Interviewer: The target is a HIT family protein from Gammaproteobacteria, with this sequence: MDCVFCQIGQGRAPAARVFEDEHCCAFMDIHPLGRGHVLVIPKTHVVQITELSDPVSNHLFSVARNILKAQRVVGWGVDGTNLLINDGKAANQTLPHTHIHVIPREKGDSLKSAGRLLLHVTGLFGPKTRPHILQEQAEALRNALETPSG

The starting minibinder is: QTLEELLELLLAFIDDDDDWDDYDEEEFRKEVAAEIEFILNNAGDDGFYDDLMERSYKNYTESWLEYLQ

Backbone model:
Amino acid sequence: MDCVFCQIGQGRAPAARVFEDEHCCAFMDIHPLGRGHVLVIPKTHVVQITELSDPVSNHLFSVARNILKAQRVVGWGVDGTNLLINDGKAANQTLPHTHIHVIPREKGDSLKSAGRLLLHVTGLFGPKTRPHILQEQAEALRNALETPSG
Amino acid sequence: QTLEELLELLLAFIDDDDDWDDYDEEEFRKEVAAEIEFILNNAGDDGFYDDLMERSYKNYTESWLEYLQ
């Protein structure tokens, strides 16, 4: 079956995109663990991060770090961010196309985050975030990435 | 009783600031409660975690396909 993240990375599906270049793509997660949760993927379909060349792996991290900075410019995760890769089945890798999570955290959100994680692990996920919210968030992040910090 | 109270607490924290689409809250609550009971009854079984991961993959993929339409 065609991988949904491949469809997004190849421009064949309209995700709420934050960043794109020749090797990678970043877009909003439709079931965020925190407000502004972004996924960063290689356009090459590999399941685990260890399957990528060093230059592409390093580039993915660089893009993820820039997105983390843009999130803080927008005002998300100013006090903390989870930057993580669930690499492998034992690490709860849900979709077999490697991806970096960039998850803004807010003060006092531990119980909410744990509840959302429970929904993810069980496959329930809950309702999707409203599409216009994701589009607005992606636009804000794109603007923050394009505008030099002061 | 205690399970129901825990479920209500978790759902209240999940819903508090959410930008979720409209949904049937009562139906969703029943679904989550049934799932928690299922997990409690089956968590020790061989292959249980693999089955959950397969379901998560299918449901996450389906959710994306719906969104991208």

Designer: Every structure and binding effect here is a prediction, not a measurement, and may be mistaken.

Interviewer: The first round is Leu52Gln. What does the binder's leucine touch, and how does the mutation fare?

Designer: Leu52, in the third helix, rests against the target's Thr122. The mutation is disfavored by the calculation. No reliable bound arrangement emerges, so I can only suggest that a polar amide suits this spot less well than a hydrocarbon side chain.

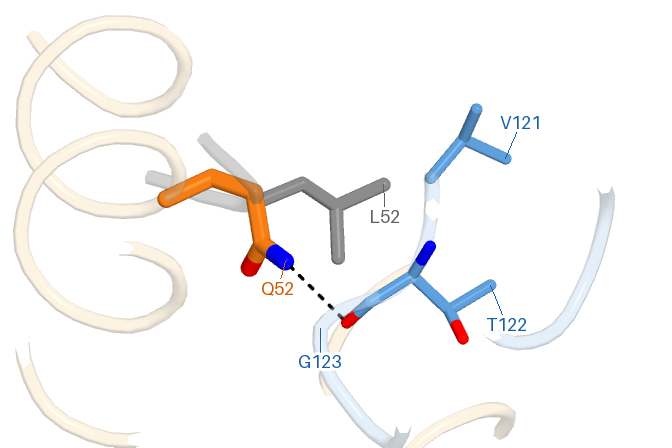
Leu52Gln near target Val121, Thr122 and Gly123, with the old side chain gray, the new one orange and target residues blue. In every panel, a dashed line is a polar contact in that particular model; some don't hold up in repeat predictions, and the text doesn't count them.

Interviewer: What about Phe13Trp together with Leu52Glu?

Designer: Phe13, in the binder's first helix, contacts target Leu111, while Leu52 meets Thr122. The modelled interaction gets weaker, and the binder's placement is again uncertain. Either the larger ring or the added charge could be responsible.

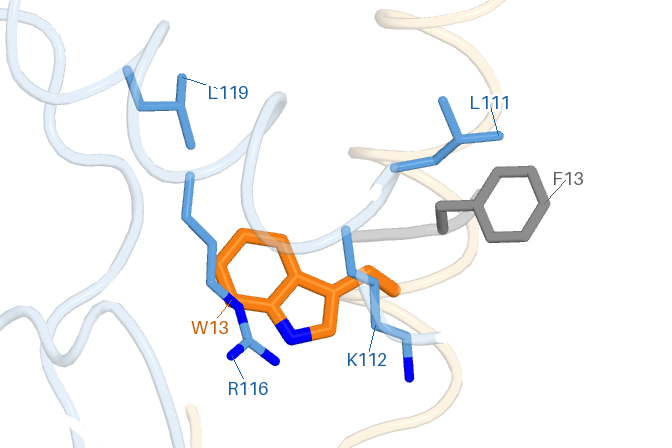
Phe13Trp beside target Leu111, Lys112, Arg116 and Leu119.

Interviewer: And Asp19Trp, in the loop after the first helix?

Designer: Asp19 forms a salt bridge with target Arg35, touches Ile133 and bonds backbone to backbone with Arg130. The calculation finds little difference, so the parent sequence stays. Tryptophan gives up those contacts and lies against Pro127, perhaps an even trade of polar attraction for nonpolar contact.

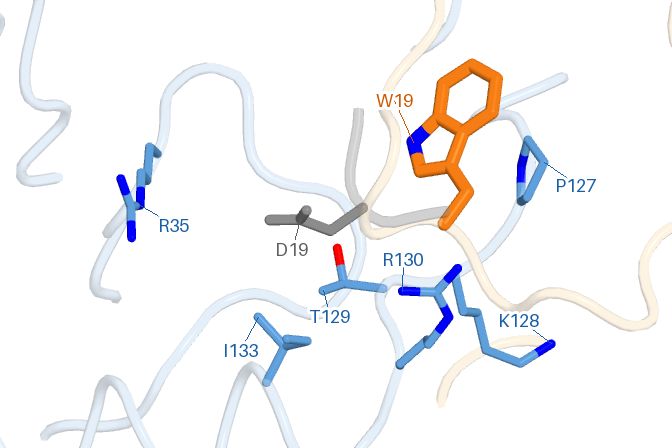
Asp19Trp with target Arg35, Pro127, Arg130 and Ile133.

Interviewer: The same loop now takes Asp18Gly and Asp21Phe.

Designer: Asp18 pairs with the target's Arg116. Asp21 lies against Arg130 and shares a backbone hydrogen bond with Lys128. The calculation disfavors the pair. Gly18 only grazes Arg130, while Phe21 meets Pro127 and makes a backbone bond to Arg130. Removing acids beside such a basic surface may be costly, though I can't divide the blame.

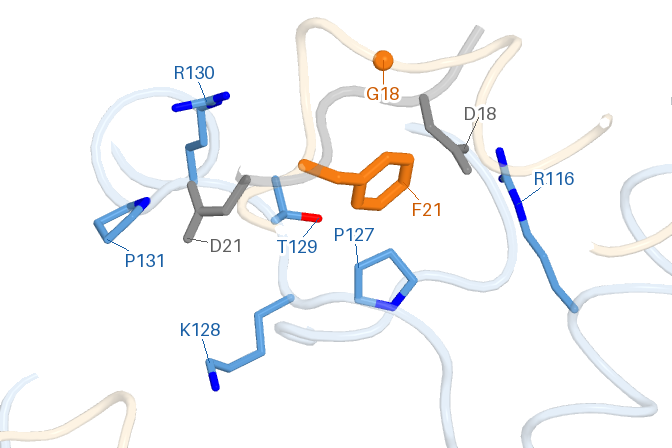
Asp21Phe and Asp18Gly near target Arg116, Pro127, Lys128 and Arg130.

Interviewer: How does Ser56Leu go?

Designer: Ser56, in the third helix, hydrogen-bonds to the target backbone at His120, Val121 and Gly123, and touches Phe125. With leucine the modelled interaction weakens, and no dependable complex is predicted. A small polar residue can nestle against a backbone, whereas leucine lacks the hydroxyl and probably needs too much room.

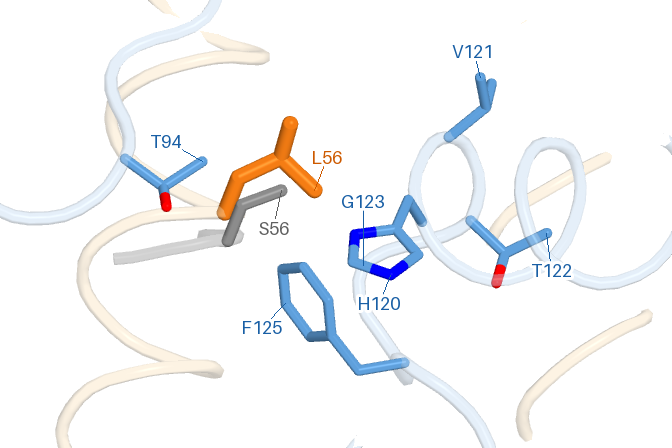
Ser56Leu with target His120, Val121, Gly123 and Phe125.

Interviewer: Tyr67Phe removes just a hydroxyl. What happens?

Designer: Near the binder's C-terminus, Tyr67 sits among target Ile30, Lys128, Pro131 and Leu134. Phenylalanine is disfavored by the calculation. The model can't place this variant with confidence, so it offers no contacts to explain why.

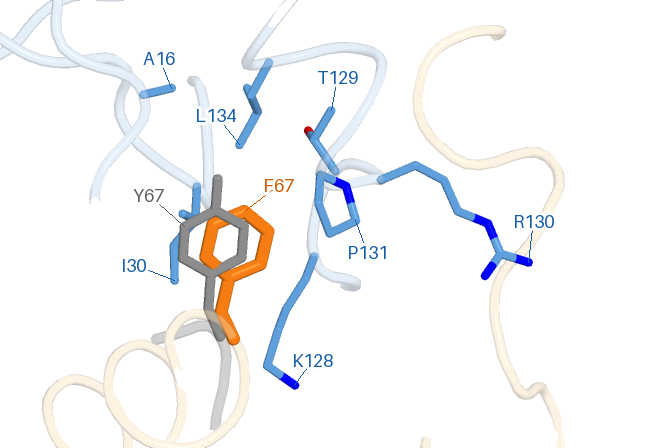
Tyr67Phe among target Ile30, Lys128, Pro131 and Leu134.

Interviewer: What does Phe13Gly do?

Designer: It removes the ring that touches target Leu111. The modelled interaction gets stronger, and this becomes the parent sequence. Gly13 makes a backbone hydrogen bond to Arg116, the binder's Leu9 and Leu10 reach target Leu118, and Leu10 also meets Leu119. My inference is that the ring holds the first helix away from the target's helix, and removing it lets the neighboring leucines settle in.

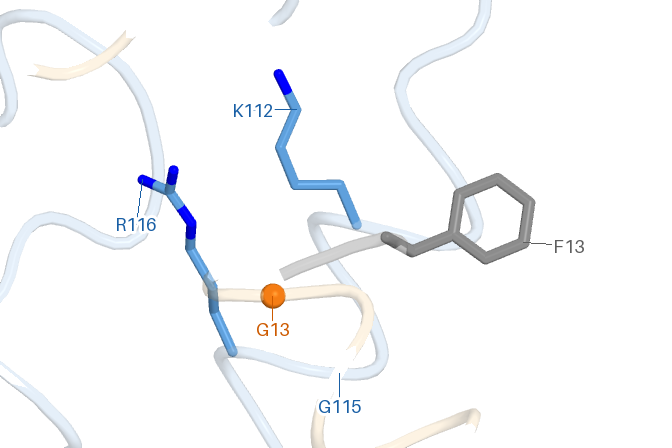
Phe13Gly near target Lys112, Gly115 and Arg116, with the old binder laid onto the new pose.

Interviewer: On that background, what comes of Lys30Arg?

Designer: Lys30, in the binder's second helix, has no lasting contact with the target. The calculation is essentially indifferent, and lysine stays. Arginine doesn't engage the target either. Some loop contacts shift, with target Arg35 pairing with Asp19 instead of Asp18, but a like-charged swap away from the interface plausibly matters little.

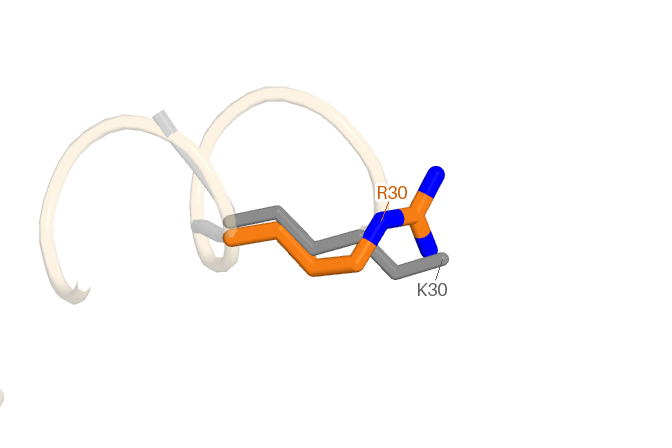
Lys30Arg, with no target residue close enough to be drawn.

Interviewer: And Asn59Leu, in the third helix?

Designer: Asn59 hydrogen-bonds to the backbone of target Gly123 and leans on Phe125. Leucine leaves the modelled interaction weaker. It still touches Gly123, but the hydrogen bond and the Phe125 contact are gone. Although similar in size to asparagine, it has no amide, and this stretch of target backbone seems to want a polar partner.

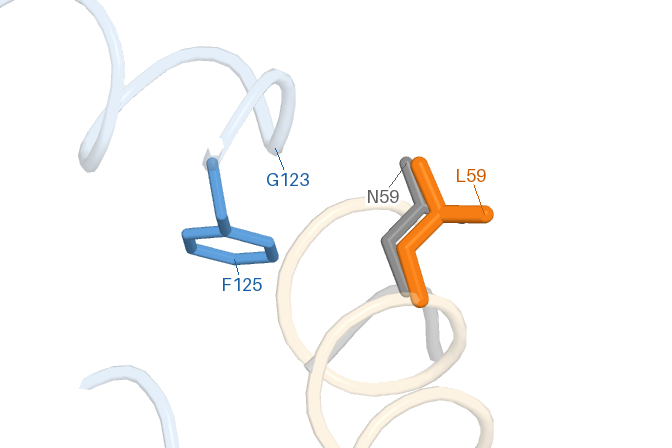
Asn59Leu beside target Gly123 and Phe125.

Interviewer: What if Asp21Phe comes alone?

Designer: Asp21 still has its backbone bond with target Lys128 and its contact with Arg130. The calculation disfavors the mutation. Phenylalanine keeps both and adds nonpolar contact with Lys128 and Pro131, while the binder's Trp20 loses touch with Lys128. The ring's added contact apparently doesn't repay the loss of a negative charge near lysine and arginine.

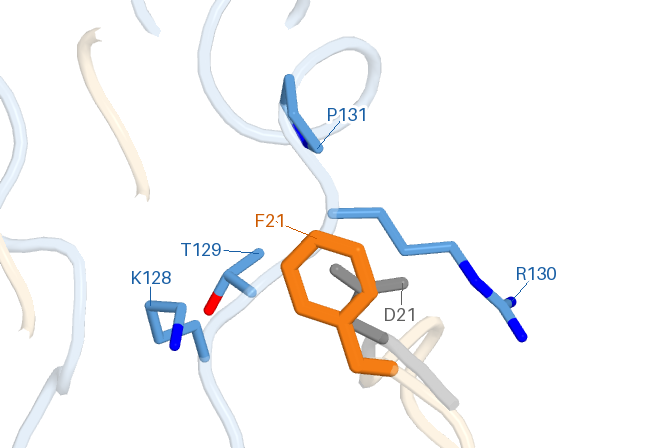
Asp21Phe with target Lys128, Thr129, Arg130 and Pro131.

Interviewer: Tyr67Phe returns, now with Gly13 present. How does it fare?

Designer: In this parent sequence, Tyr67 contacts target Ile30, Pro131 and Leu134. The modelled interaction is weaker here too. Phenylalanine retains those neighbors and adds Lys128, but the binder's Leu68 slips away from target Ile8 and Ala15. The hydroxyl might help position the end of the helix, though no hydrogen bond shows up to account for it.

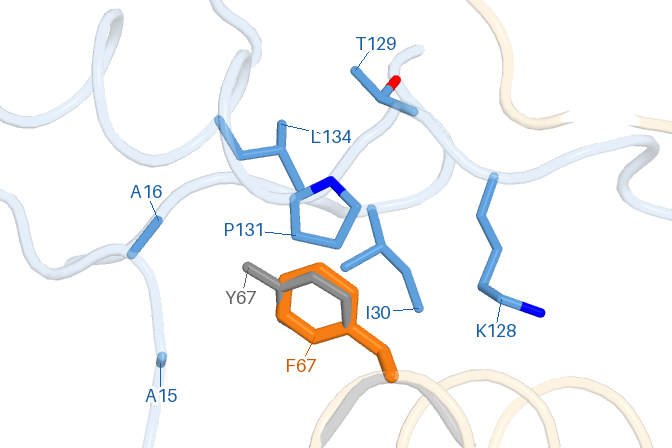
Tyr67Phe near target Ala15, Ile30, Lys128, Pro131 and Leu134.

Interviewer: What about combining Asp21Phe with Asp50Gln?

Designer: Asp21 adjoins target Lys128 and Arg130, and Asp50, in the third helix, has a salt bridge with Lys89. This combination is disfavored by the calculation. Phe21 spreads along the target from Lys128 to Pro131, while Gln50 finds no stable partner. The binder's Tyr49 also loses its bond to the Lys89 backbone. Since Asp21Phe is already disfavored alone, I can't say what losing the Asp50 salt bridge costs.

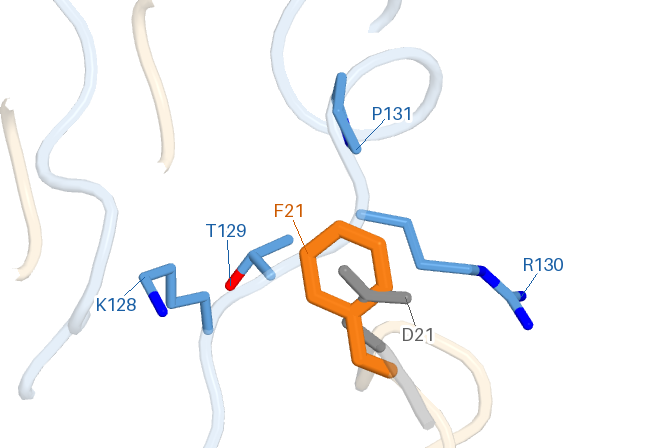
Asp21Phe along target Lys128, Thr129, Arg130 and Pro131.

Interviewer: Glu35Asp shortens a side chain in the second helix. What follows?

Designer: Glu35 lies against the target's Leu124. With aspartate, the modelled interaction gets weaker. The Leu124 contact survives, so the cause isn't obvious. The shorter chain may bring its charge closer to that nonpolar side chain, and aspartate is generally less comfortable in a helix.

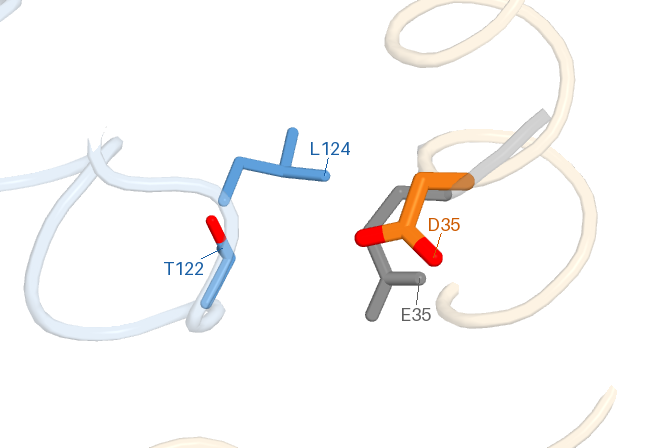
Glu35Asp beside target Thr122 and Leu124.

Interviewer: And Glu35Gln together with Tyr57Glu?

Designer: Glu35 meets Leu124, as before, and Tyr57, in the third helix, covers target Leu95 and Pro96. The calculation favors this pair, and both mutations join Gly13 in the parent sequence. Gln35 keeps Leu124 and gains a hydrogen bond to the Thr122 backbone, while Glu57 touches only Pro96. An amide can donate a hydrogen bond where a carboxylate cannot, which might explain the gain, but neither mutation is tested separately.

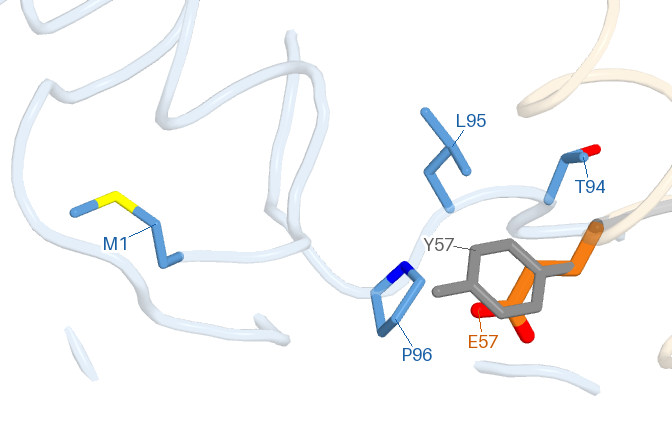
Tyr57Glu near target Thr94, Leu95 and Pro96.

Interviewer: How does Asp21Leu compare with that parent sequence?

Designer: Asp21 continues to bond with the backbone of target Lys128 and to touch Arg130. The modelled interaction gets much weaker. Leucine loses both and meets Pro127 instead. Nearby, the binder's Asp19 loses its backbone pairing with Arg130 and its contact with Ile133, and Trp20 leaves Arg116. The loop seems to sit differently, and, as with phenylalanine, a nonpolar residue looks a poor substitute for the acid.

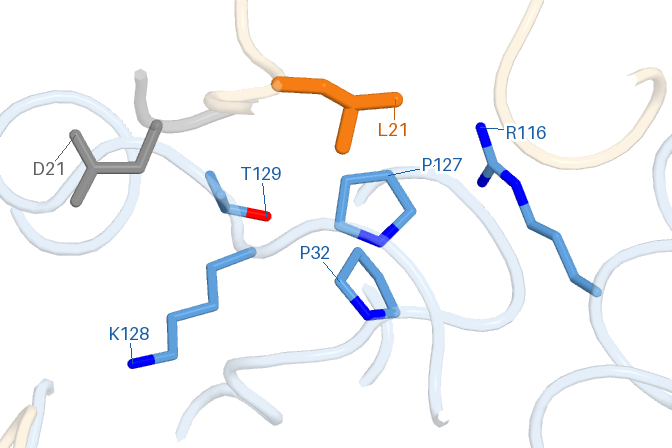
Asp21Leu near target Arg116, Pro127 and Lys128, with the old binder laid onto the new pose.

Interviewer: What happens with Asp18Gln and Tyr23Arg, both in that loop?

Designer: Asp18 has no persistent partner in this parent sequence, and Tyr23 rests on target Pro127. Together the mutations are disfavored by the calculation. Gln18 hydrogen-bonds to the Pro127 backbone and touches Lys128, while Arg23 merely brushes Gly126 and Pro127. Asp19 and Trp20 lose the same contacts as in the previous round. Both mutations make the loop less negative, which may suit its basic surroundings poorly, but their effects can't be separated.

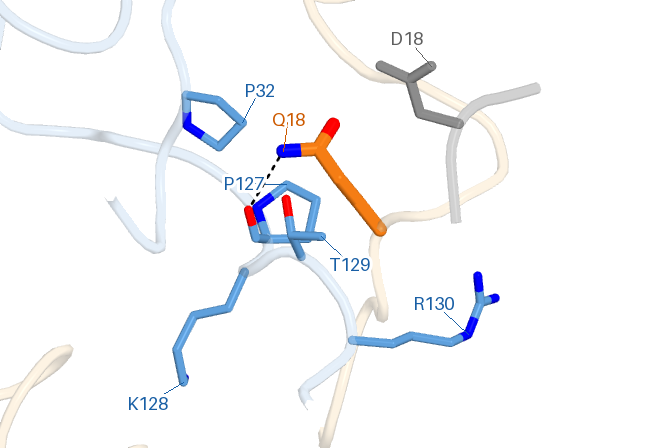
Asp18Gln near target Pro127, Lys128 and Arg130, with the old binder laid onto the new pose.

Interviewer: And Val32Ser, in the second helix?

Designer: Val32 sits against the target's Leu124. Serine makes the modelled interaction much stronger and is carried forward. It hardly reaches Leu124, and the binder's Leu52 loses its contact with Thr122, but Leu9 now lies against target Leu111, Ala114 and Gly115. The smaller side chain may let the helices settle differently, though the local contacts don't explain so large a gain.

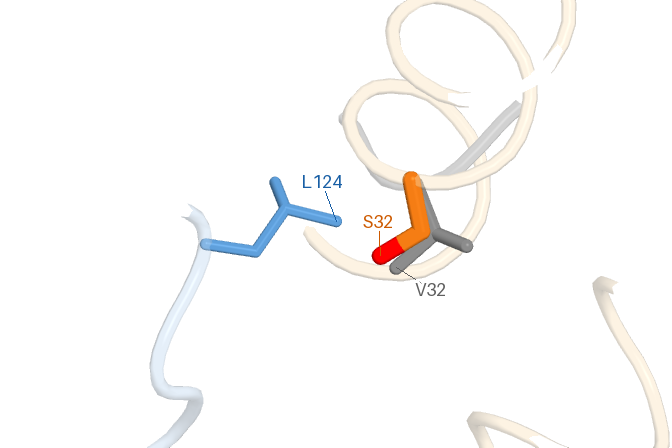
Val32Ser beside target Leu124.

Interviewer: Which design comes out best overall?

Designer: The one carrying Phe13Gly, Val32Ser, Glu35Gln and Tyr57Glu. The calculation strongly favors it over the start and predicts its interface with confidence. Its sequence is: QTLEELLELLLAGIDDDDDWDDYDEEEFRKESAAQIEFILNNAGDDGFYDDLMERSEKNYTESWLEYLQ

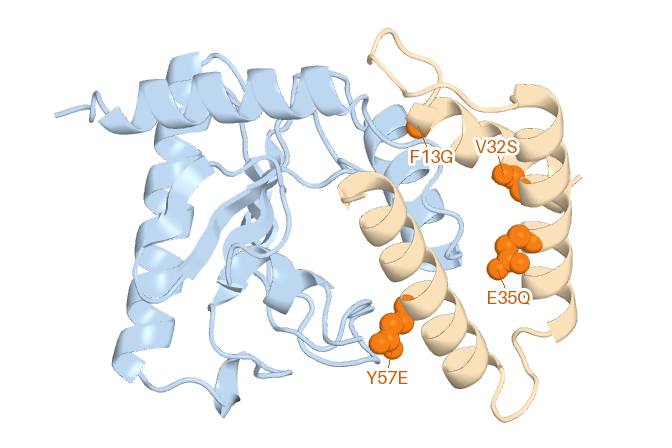
The final complex, with the target pale blue, the binder pale orange and the side chains that differ from the start shown as orange spheres.

Interviewer: So what does this target want from a binder?

Designer: The predictions favor nonpolar contact along the target helix from Leu111 to Leu119, supplied by the binder's Leu9, Leu10 and Phe28, with glycine leaving room at position 13. They also favor an acidic loop facing target Arg35, Lys112, Arg116, Lys128 and Arg130. Binder Asp16, Asp18 and Asp22 form salt bridges there, Trp20 lies against Pro32 and Pro127, and Asp21 is preferred over both nonpolar replacements. Position 19 tolerates tryptophan.

Around target Thr122 to Phe125, the predictions favor small or polar binder residues: serine at 32 and 56, asparagine at 59, and glutamine at 35, which is supported only alongside Glu57. Position 52 nevertheless does better with leucine than glutamine in the starting design.

The third helix carries the rest of the modelled interface. Its Tyr49 bonds to target Lys89 and Asn92, and Tyr60 bonds to Asp29 while touching Leu95 and Phe125. Trp64, Tyr67 and Leu68 cover a nonpolar patch that includes target Phe5, Ile8, Phe27 and Ile30.

The predictions argue against a large ring at binder position 13, nonpolar replacements at 21, 56 or 59, aspartate at 35, and removing the hydroxyl of Tyr67.